The target is a bacterial nucleotidyltransferase: MQTGLKNKIINIFEFTNEVNFNSFSKNRILQFAVIKNFEIIGEAANFLTNEFKEKYDEVNWRDIIGFRHVLVHGYYQINNEIVWKTIESDLLPLKNKVLALISDFE

The starting antibody Fv, numbered sequentially along each chain: VH: EVKLEESGGGLVQPGGSMKLSCVASGFTFSKYFMNWVRQSPEKGLDWVAEIQTKKTGLVTHYAESVKGRFTISRDDSKNSVYLQMNNLRPEDTGIYYCTPRKTHLLYWGQGTLVTVSA VL: DVVMTQTPLSLPVSLGDQASISCRSSQSLDNMFVPTSLHWFLQKPGQSPKLLIYKVSRRASGVPERFSGSGSGTDFTLKISRVEAEDLGVYFCSQDLNTPLTFGGGTKLEIK

A model of the two together, with the target as the first chain:
Amino acid sequence: MQTGLKNKIINIFEFTNEVNFNSFSKNRILQFAVIKNFEIIGEAANFLTNEFKEKYDEVNWRDIIGFRHVLVHGYYQINNEIVWKTIESDLLPLKNKVLALISDFE
Amino acid sequence: EVKLEESGGGLVQPGGSMKLSCVASGFTFSKYFMNWVRQSPEKGLDWVAEIQTKKTGLVTHYAESVKGRFTISRDDSKNSVYLQMNNLRPEDTGIYYCTPRKTHLLYWGQGTLVTVSA
Amino acid sequence: DVVMTQTPLSLPVSLGDQASISCRSSQSLDNMFVPTSLHWFLQKPGQSPKLLIYKVSRRASGVPERFSGSGSGTDFTLKISRVEAEDLGVYFCSQDLNTPLTFGGGTKLEIK
Repeated sequence: MQTGLKNKIINIFEFTNEVNFNSFSKNRILQFAVIKNFEIIGEAANFLTNEFKEKYDEVNWRDIIGFRHVLVHGYYQINNEIVWKTIESDLLPLKNKVLALISDFE
Repeated sequence: EVKLEESGGGLVQPGGSMKLSCVASGFTFSKYFMNWVRQSPEKGLDWVAEIQTKKTGLVTHYAESVKGRFTISRDDSKNSVYLQMNNLRPEDTGIYYCTPRKTHLLYWGQGTLVTVSA
Repeated sequence: DVVMTQTPLSLPVSLGDQASISCRSSQSLDNMFVPTSLHWFLQKPGQSPKLLIYKVSRRASGVPERFSGSGSGTDFTLKISRVEAEDLGVYFCSQDLNTPLTFGGGTKLEIK
């Protein structure tokens, strides 16, 4: 489960490698792929136990889960700017914190 | 009780090489990213390098000022982290600390002094 | 790179005074998924730095309640409600949200 979370974060970065916002906003297949990976990240976080989330409070688990709801409830007017800003500013620090914690998981 | 013991510092001429060592105890060394941070009166605290764990692929990162000249490595069987420093410059002068990190820097050793002077 | 600016550089106090140290980052340290990664260290004379406060406001083990941290975005504050002799030294803020890890220039807390 925790390895699956890391892999989906990595997928988003692989999908958006050398892509800018203009290209992203015109590529519906890429938008869907990114949004789907965010949904899976939120789902994986939702299945973690409360004990796990309390132990590893270096991650805002509630906000990861909640971001899934933003993506789903906004699909009539999906704001590609919000998705893109999340990749640019919020996702890399999350990846780095998850990597630092993975060695402790087992 | 956590202990971090840096060693290998000393006086060296510009262009020289030096290898620092740090031996750790009191925590599960193989689970922590390991860092070198240096301190000088002129620059204060200055992050130098980080090495991740075997589980995350032993990925290394370097400050731009040392990239290409310094190499960080670890030996989990000896609870040790190393810093190979080549082509040393006067600006590299300082006290070098090793520090473990999960999400933030946790413990600092006493440091080892590196002086690069003509 | 995220530049961390501390003020004041030197803070002379009398024992028992309240002390307040400011740390400002060149970029917001707010993150949707990660608690604000702003930390404080104390380096007492002749010693290496020791963790004092992590994630803005959380005291490290053994740190007295007279130390408190606050802030968000780019502006952070460390407060000491009643300065004791053991509190003297240099205080550093740091961020590890973004690579490279960066530190403030330090604030020397010293007796008037």

All structures and effects on binding here are computed predictions, not measurements.

We begin with H:F33V and L:D96N, where H: and L: mark the antibody's heavy and light chains and target residues go unprefixed. H:Phe33 rests on Leu99 and Ala100, and L:Asp96 forms a salt bridge with Lys97. The mutant scores below the starting design, which remains the running best. Valine makes no lasting contact, and asparagine keeps only a hydrogen bond to Lys97, so either lost packing or lost charge could be responsible.

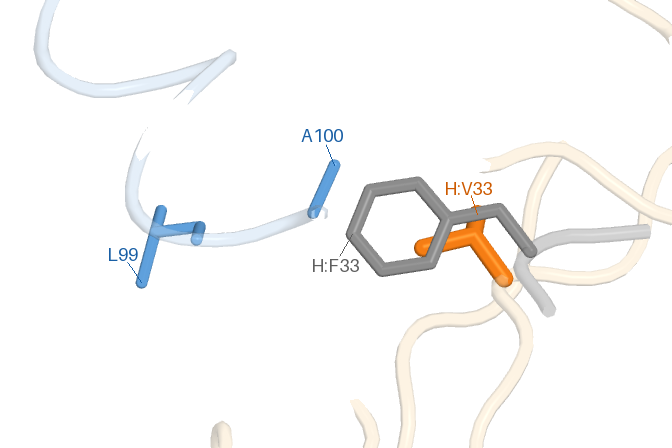
H:F33V beside Leu99 and Ala100, with the old side chain gray, the new one orange and target residues blue. Throughout, dashed lines are the polar contacts of just the one model drawn; the text counts only contacts that most of the models share.

Now take L:F33G with L:K55Y. L:Phe33 lies against Ile64, Phe67, Thr86, Asp90 and Leu94, and its backbone hydrogen-bonds with that of Asn60. L:Lys55 pairs with Asp57 and touches Glu58. By the model, this mutant is far less likely to bind. No reliable complex emerges, though stripping the ring from a largely hydrophobic patch is a plausible cause.

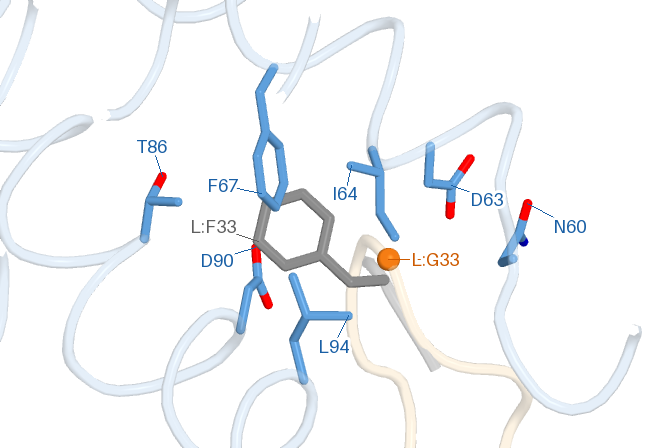
L:F33G among Asn60, Ile64, Phe67 and Leu94.

H:T56Y and L:N98F replace a threonine lying on Leu99 and an asparagine that grazes Pro93. The result scores far below the running best. The model cannot place the antibody with confidence, so we can only suspect that one or both rings crowd the interface.

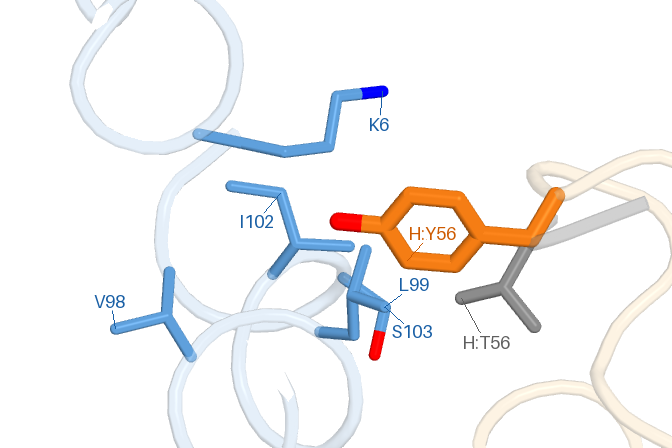
H:T56Y near Leu99, Ile102 and Ser103.

L:F33V changes the ring beside Ile64 and Phe67, while L:P35H replaces a proline lying along Glu58, Val59 and Asn60. Together they score far below the running best. Valine keeps most of the ring's partners but loses Thr86, and histidine hydrogen-bonds to the backbone of Asp57 and Glu58. Those bonds may not make up for a less well filled hydrophobic patch.

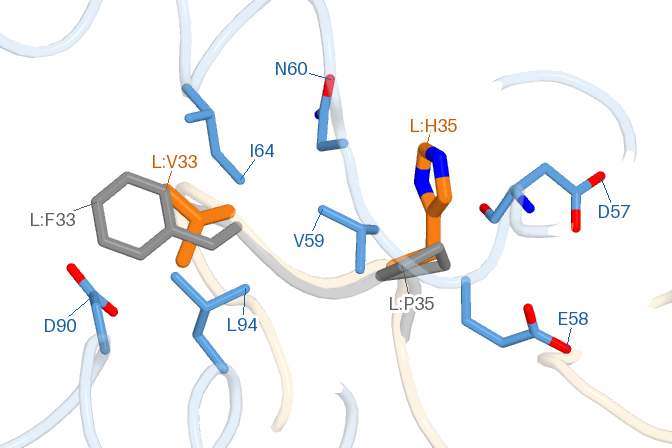
L:F33V and L:P35H with Asp57, Glu58, Asn60, Ile64 and Leu94.

On the heavy chain, H:F33Y alters the ring over Leu99 and Ala100. It comes with H:T103N, where threonine touches Glu58, Lys97 and Leu101 and makes a backbone hydrogen bond to Lys97. Binding is far less likely, by the model. Tyrosine only brushes the target and asparagine loses Leu101, suggesting that added polarity suits this nonpolar stretch poorly.

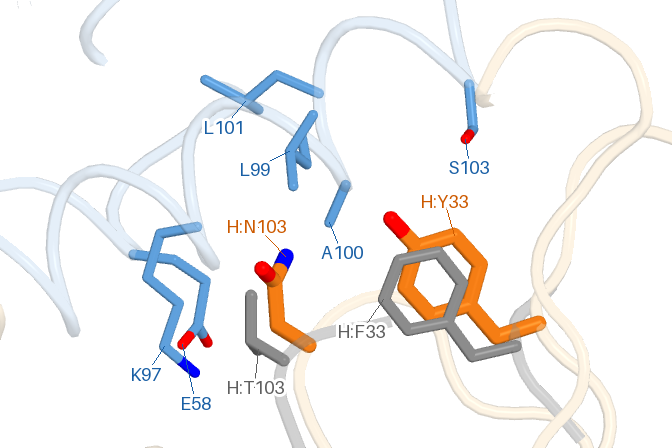
H:T103N and H:F33Y near Glu58, Lys97, Leu99, Ala100 and Leu101.

Next come H:T56V, at the threonine on Leu99, and L:M32R, at a methionine that touches Phe67 and Asp90 and makes backbone hydrogen bonds to Asn60 and Asp90. This mutant scores above the running best, and we carry both mutations forward. Valine, with a methyl in place of the hydroxyl, reaches Ile102 as well as Leu99. Arginine stays against Phe67 and adds a salt bridge to Asp90. Both look like better chemical matches, but we cannot divide the credit.

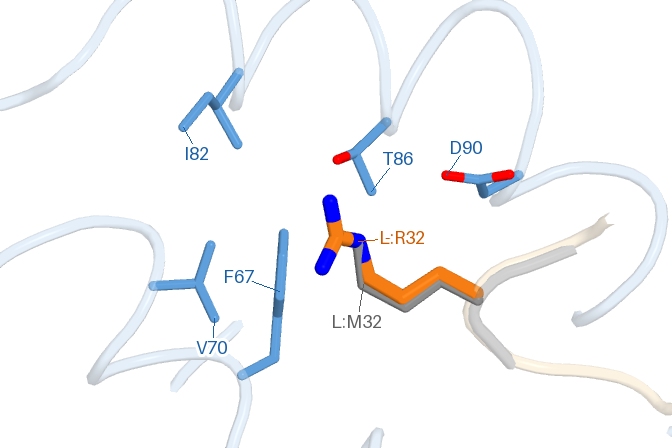
L:M32R beside Phe67, Thr86 and Asp90.

L:D30P replaces an aspartate at the fringe of Asp90, and L:K55L a lysine that now pairs with both Asp57 and Glu58. The mutant scores about level with the running best, which we keep. Proline touches Ser89, and leucine rests on Glu58 without the salt bridges. Either those are dispensable or the proline compensates.

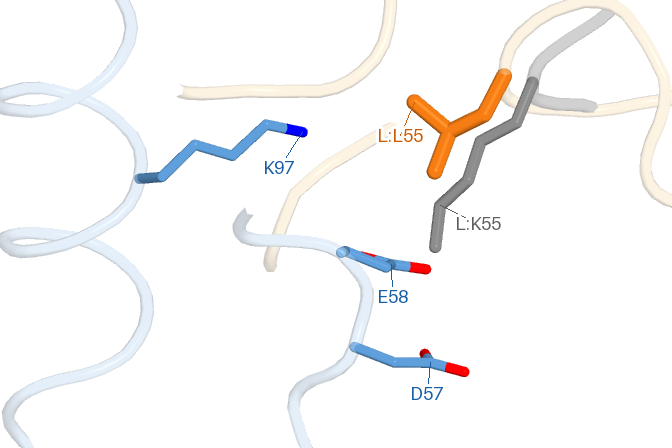
L:K55L near Asp57, Glu58 and Lys97.

Consider H:K31R and L:L97I. The lysine touches Asp104 and hydrogen-bonds to its backbone, and the leucine sits on Pro93. By the model, binding is about as likely as before, and neither mutation is kept. Both new residues repeat the old contacts, as we might expect from such similar chemistry.

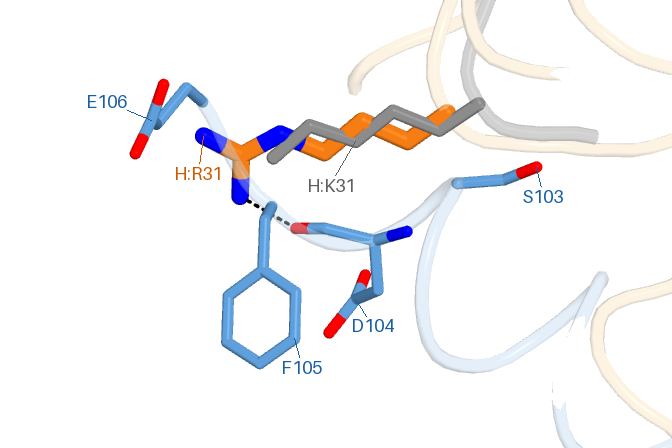
H:K31R beside Ser103, Asp104 and Glu106.

With H:V56Y and L:K55H, we change the valine on Leu99 and Ile102 and the lysine bridging Asp57 and Glu58. The pair scores far below the running best. No trustworthy pose is found, just as with the earlier tyrosine at H:56. That points to excess bulk there, although histidine may contribute.

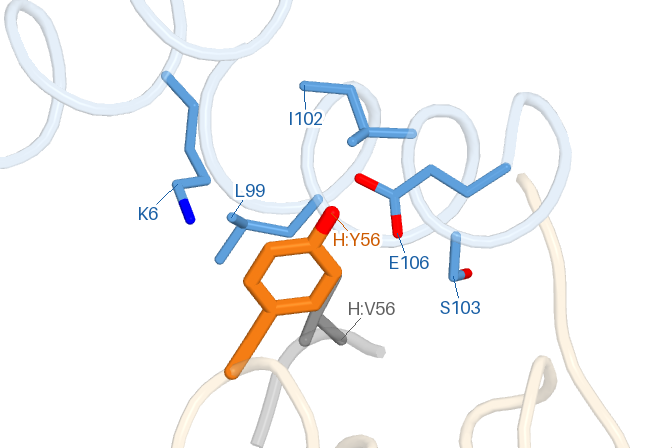
H:V56Y near Leu99, Ile102 and Glu106.

L:N31R replaces an asparagine that touches Asp90 and hydrogen-bonds to the backbone of Ser89 and Asp90. L:P35A replaces the proline along Glu58 to Asn60. This mutant is more likely to bind, by the model, and becomes the running best with both mutations. Arginine keeps the Ser89 bond and stretches across Ser89, Asp90 and Pro93. Alanine forms a backbone hydrogen bond with Glu58, plausibly because it has the amide hydrogen that proline lacks. Either change could be driving the gain.

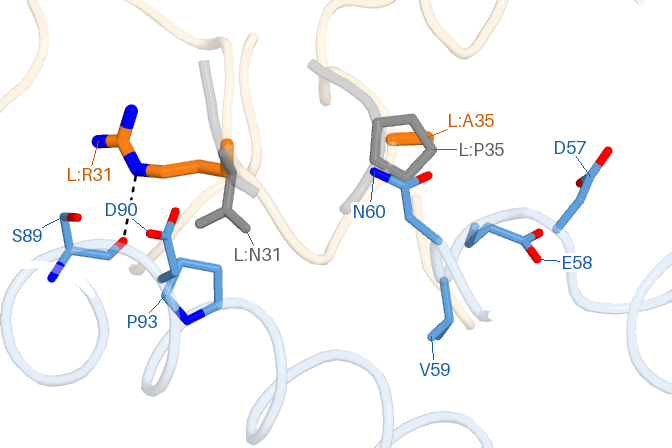
L:N31R and L:P35A with Glu58, Asn60, Ser89, Asp90 and Pro93.

H:K102R and L:R58F both involve salt bridges: the lysine pairs with Asp104 while touching Leu101, and the arginine pairs with Asp57. The mutant scores much the same as the running best, which stands. The new arginine preserves the Asp104 bridge, while phenylalanine has no stable partner. The bridge from L:58 therefore seems to matter little.

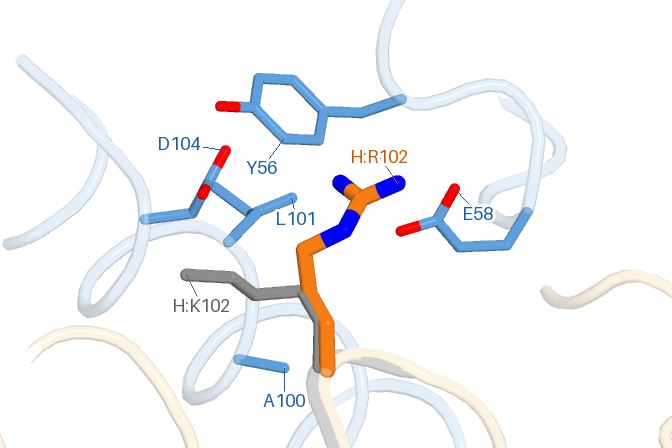
H:K102R near Leu101 and Asp104.

In H:T103P, the outgoing threonine touches Glu58, Lys97 and Leu101 and hydrogen-bonds to the first two. In the accompanying L:R58K, the arginine pairs with Asp57. The model finds binding neither more nor less likely, so we keep neither. Proline still touches Glu58 and Lys97 but loses the hydrogen bonds and Leu101, and lysine hardly reaches Asp57. The contacts do not explain why this costs so little.

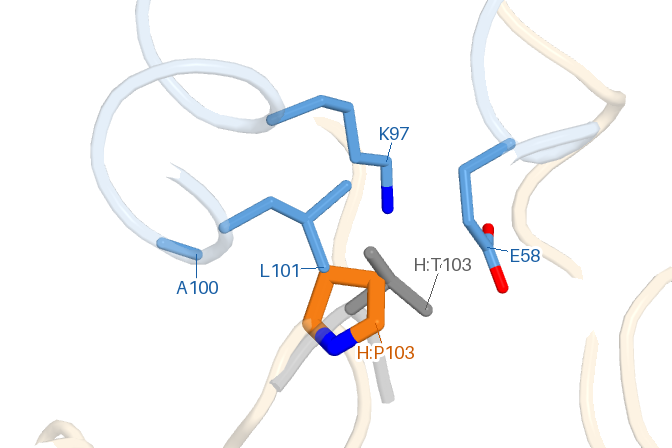
H:T103P among Glu58, Lys97 and Leu101.

H:V56A and L:L97E alter side chains resting on Leu99 and Pro93, respectively. This mutant scores on a par with the running best and is set aside. Alanine still reaches Leu99, and glutamate stays on Pro93 while adding a backbone hydrogen bond to Asn96. A small residue apparently suffices at H:56, and L:97 appears permissive.

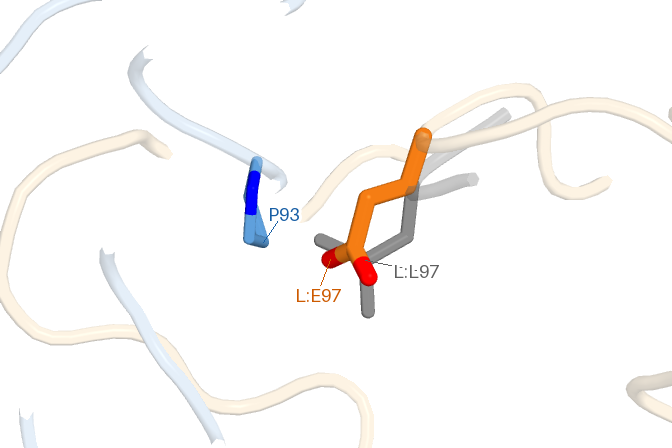
L:L97E beside Pro93.

Now we pair H:F33K, at the ring on Leu99 and Ala100, with L:R31L, at the arginine spanning Ser89, Asp90 and Pro93. The model rates the mutant far less likely to bind. Lysine finds no lasting contact, and leucine loses Ser89 along with its hydrogen bond. Each chain probably gives up something useful.

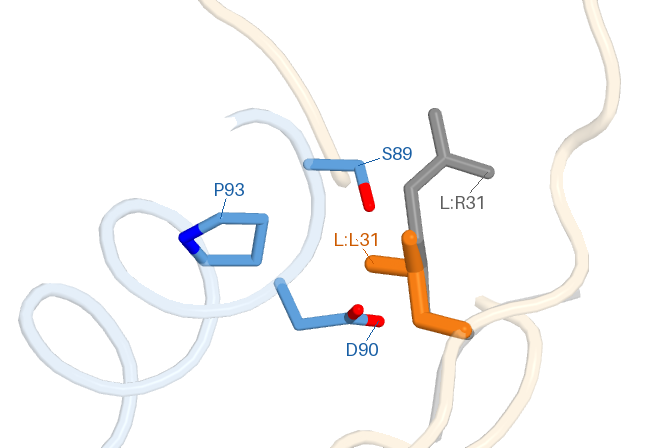
L:R31L near Ser89, Asp90 and Pro93.

H:F33A changes the same heavy-chain ring, and L:R32F replaces the arginine lying against Phe67 and Asp90. These score below the running best. Alanine falls out of steady contact, while the new phenylalanine keeps the backbone bonds and Phe67 but packs against Asp63 instead of Asp90. Uncovering Leu99 and Ala100 may be enough to explain the drop.

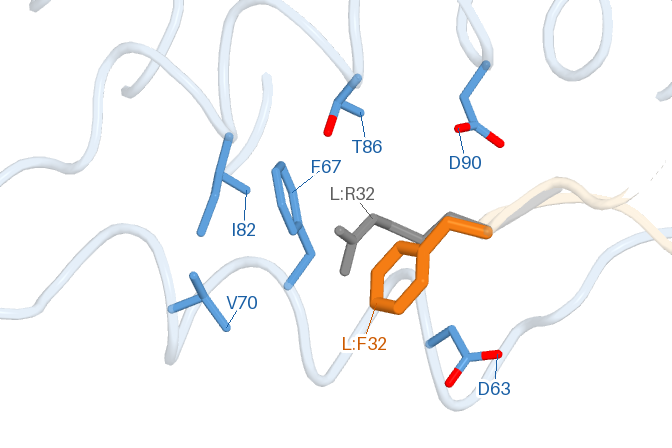
L:R32F beside Asp63, Phe67 and Asp90.

H:K31S replaces a lysine now resting on Ser103, and L:F33Y alters the ring that reaches from Asp63 and Ile64 to Thr86 and Leu94. By the model, this mutant is less likely to bind than the running best. Serine only skims Ala100 and Ser103, and tyrosine loses Thr86 and Leu94. Its hydroxyl may keep the ring from settling into the patch.

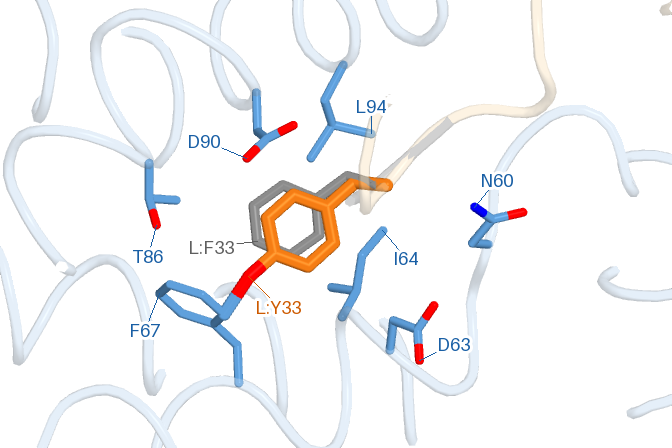
L:F33Y among Ile64, Phe67, Thr86 and Leu94.

H:F33I again changes the ring over Leu99 and Ala100, this time with H:K102N, at the lysine that touches Leu101 and pairs with Asp104. The mutant scores below the running best. Both new residues make only glancing contacts, the salt bridge disappears, and neighboring H:Thr103 lets go of Lys97 and Leu101. Lost packing and lost charge could both contribute.

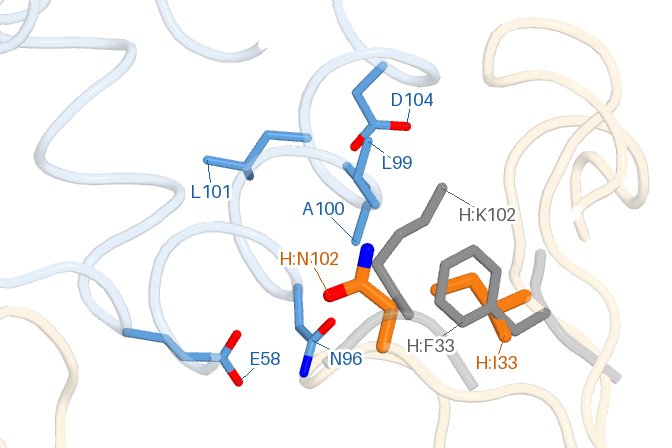
H:K102N and H:F33I near Leu99, Ala100, Leu101 and Asp104.

The overall best carries H:T56V, L:N31R, L:M32R and L:P35A, and it scores far above the starting design, with a confidently predicted interface: VH: EVKLEESGGGLVQPGGSMKLSCVASGFTFSKYFMNWVRQSPEKGLDWVAEIQTKKVGLVTHYAESVKGRFTISRDDSKNSVYLQMNNLRPEDTGIYYCTPRKTHLLYWGQGTLVTVSA VL: DVVMTQTPLSLPVSLGDQASISCRSSQSLDRRFVATSLHWFLQKPGQSPKLLIYKVSRRASGVPERFSGSGSGTDFTLKISRVEAEDLGVYFCSQDLNTPLTFGGGTKLEIK

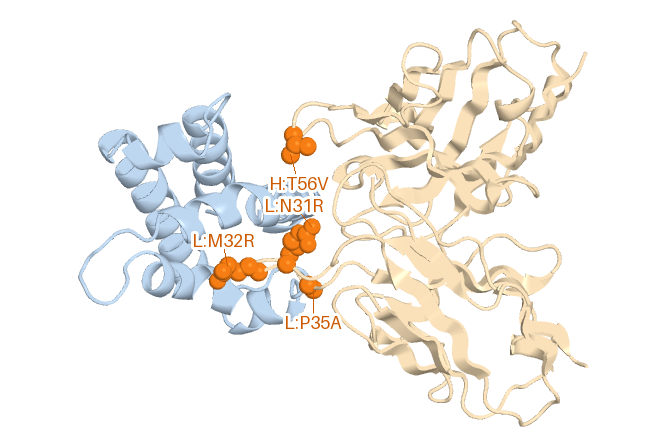
The whole final complex, with the target pale blue, the binder pale orange and side chains that differ from the start as orange spheres.

So what does this target want? The predictions favor two phenylalanines: L:Phe33 against Ile64, Phe67 and Leu94, and H:Phe33 over Leu99 and Ala100. Every mutant replacing either scores lower, even with tyrosine, although each also carries a second mutation.

Around Asp90, the predictions favor arginines at L:31 and L:32, perhaps for reach as much as charge, since the L:32 salt bridge is absent from the final model. They also favor alanine at L:35, whose backbone can bond to Glu58, and a small nonpolar residue at H:56 against Leu99. A positive side chain at H:102 facing Asp104 and an aspartate at L:96 facing Lys97 look worth keeping, while L:58 and L:97 appear to leave room for variation.

The changes to avoid, on these predictions, are losing either phenylalanine and putting a tyrosine at H:56, with aromatic rings at L:55 and L:98 also under suspicion.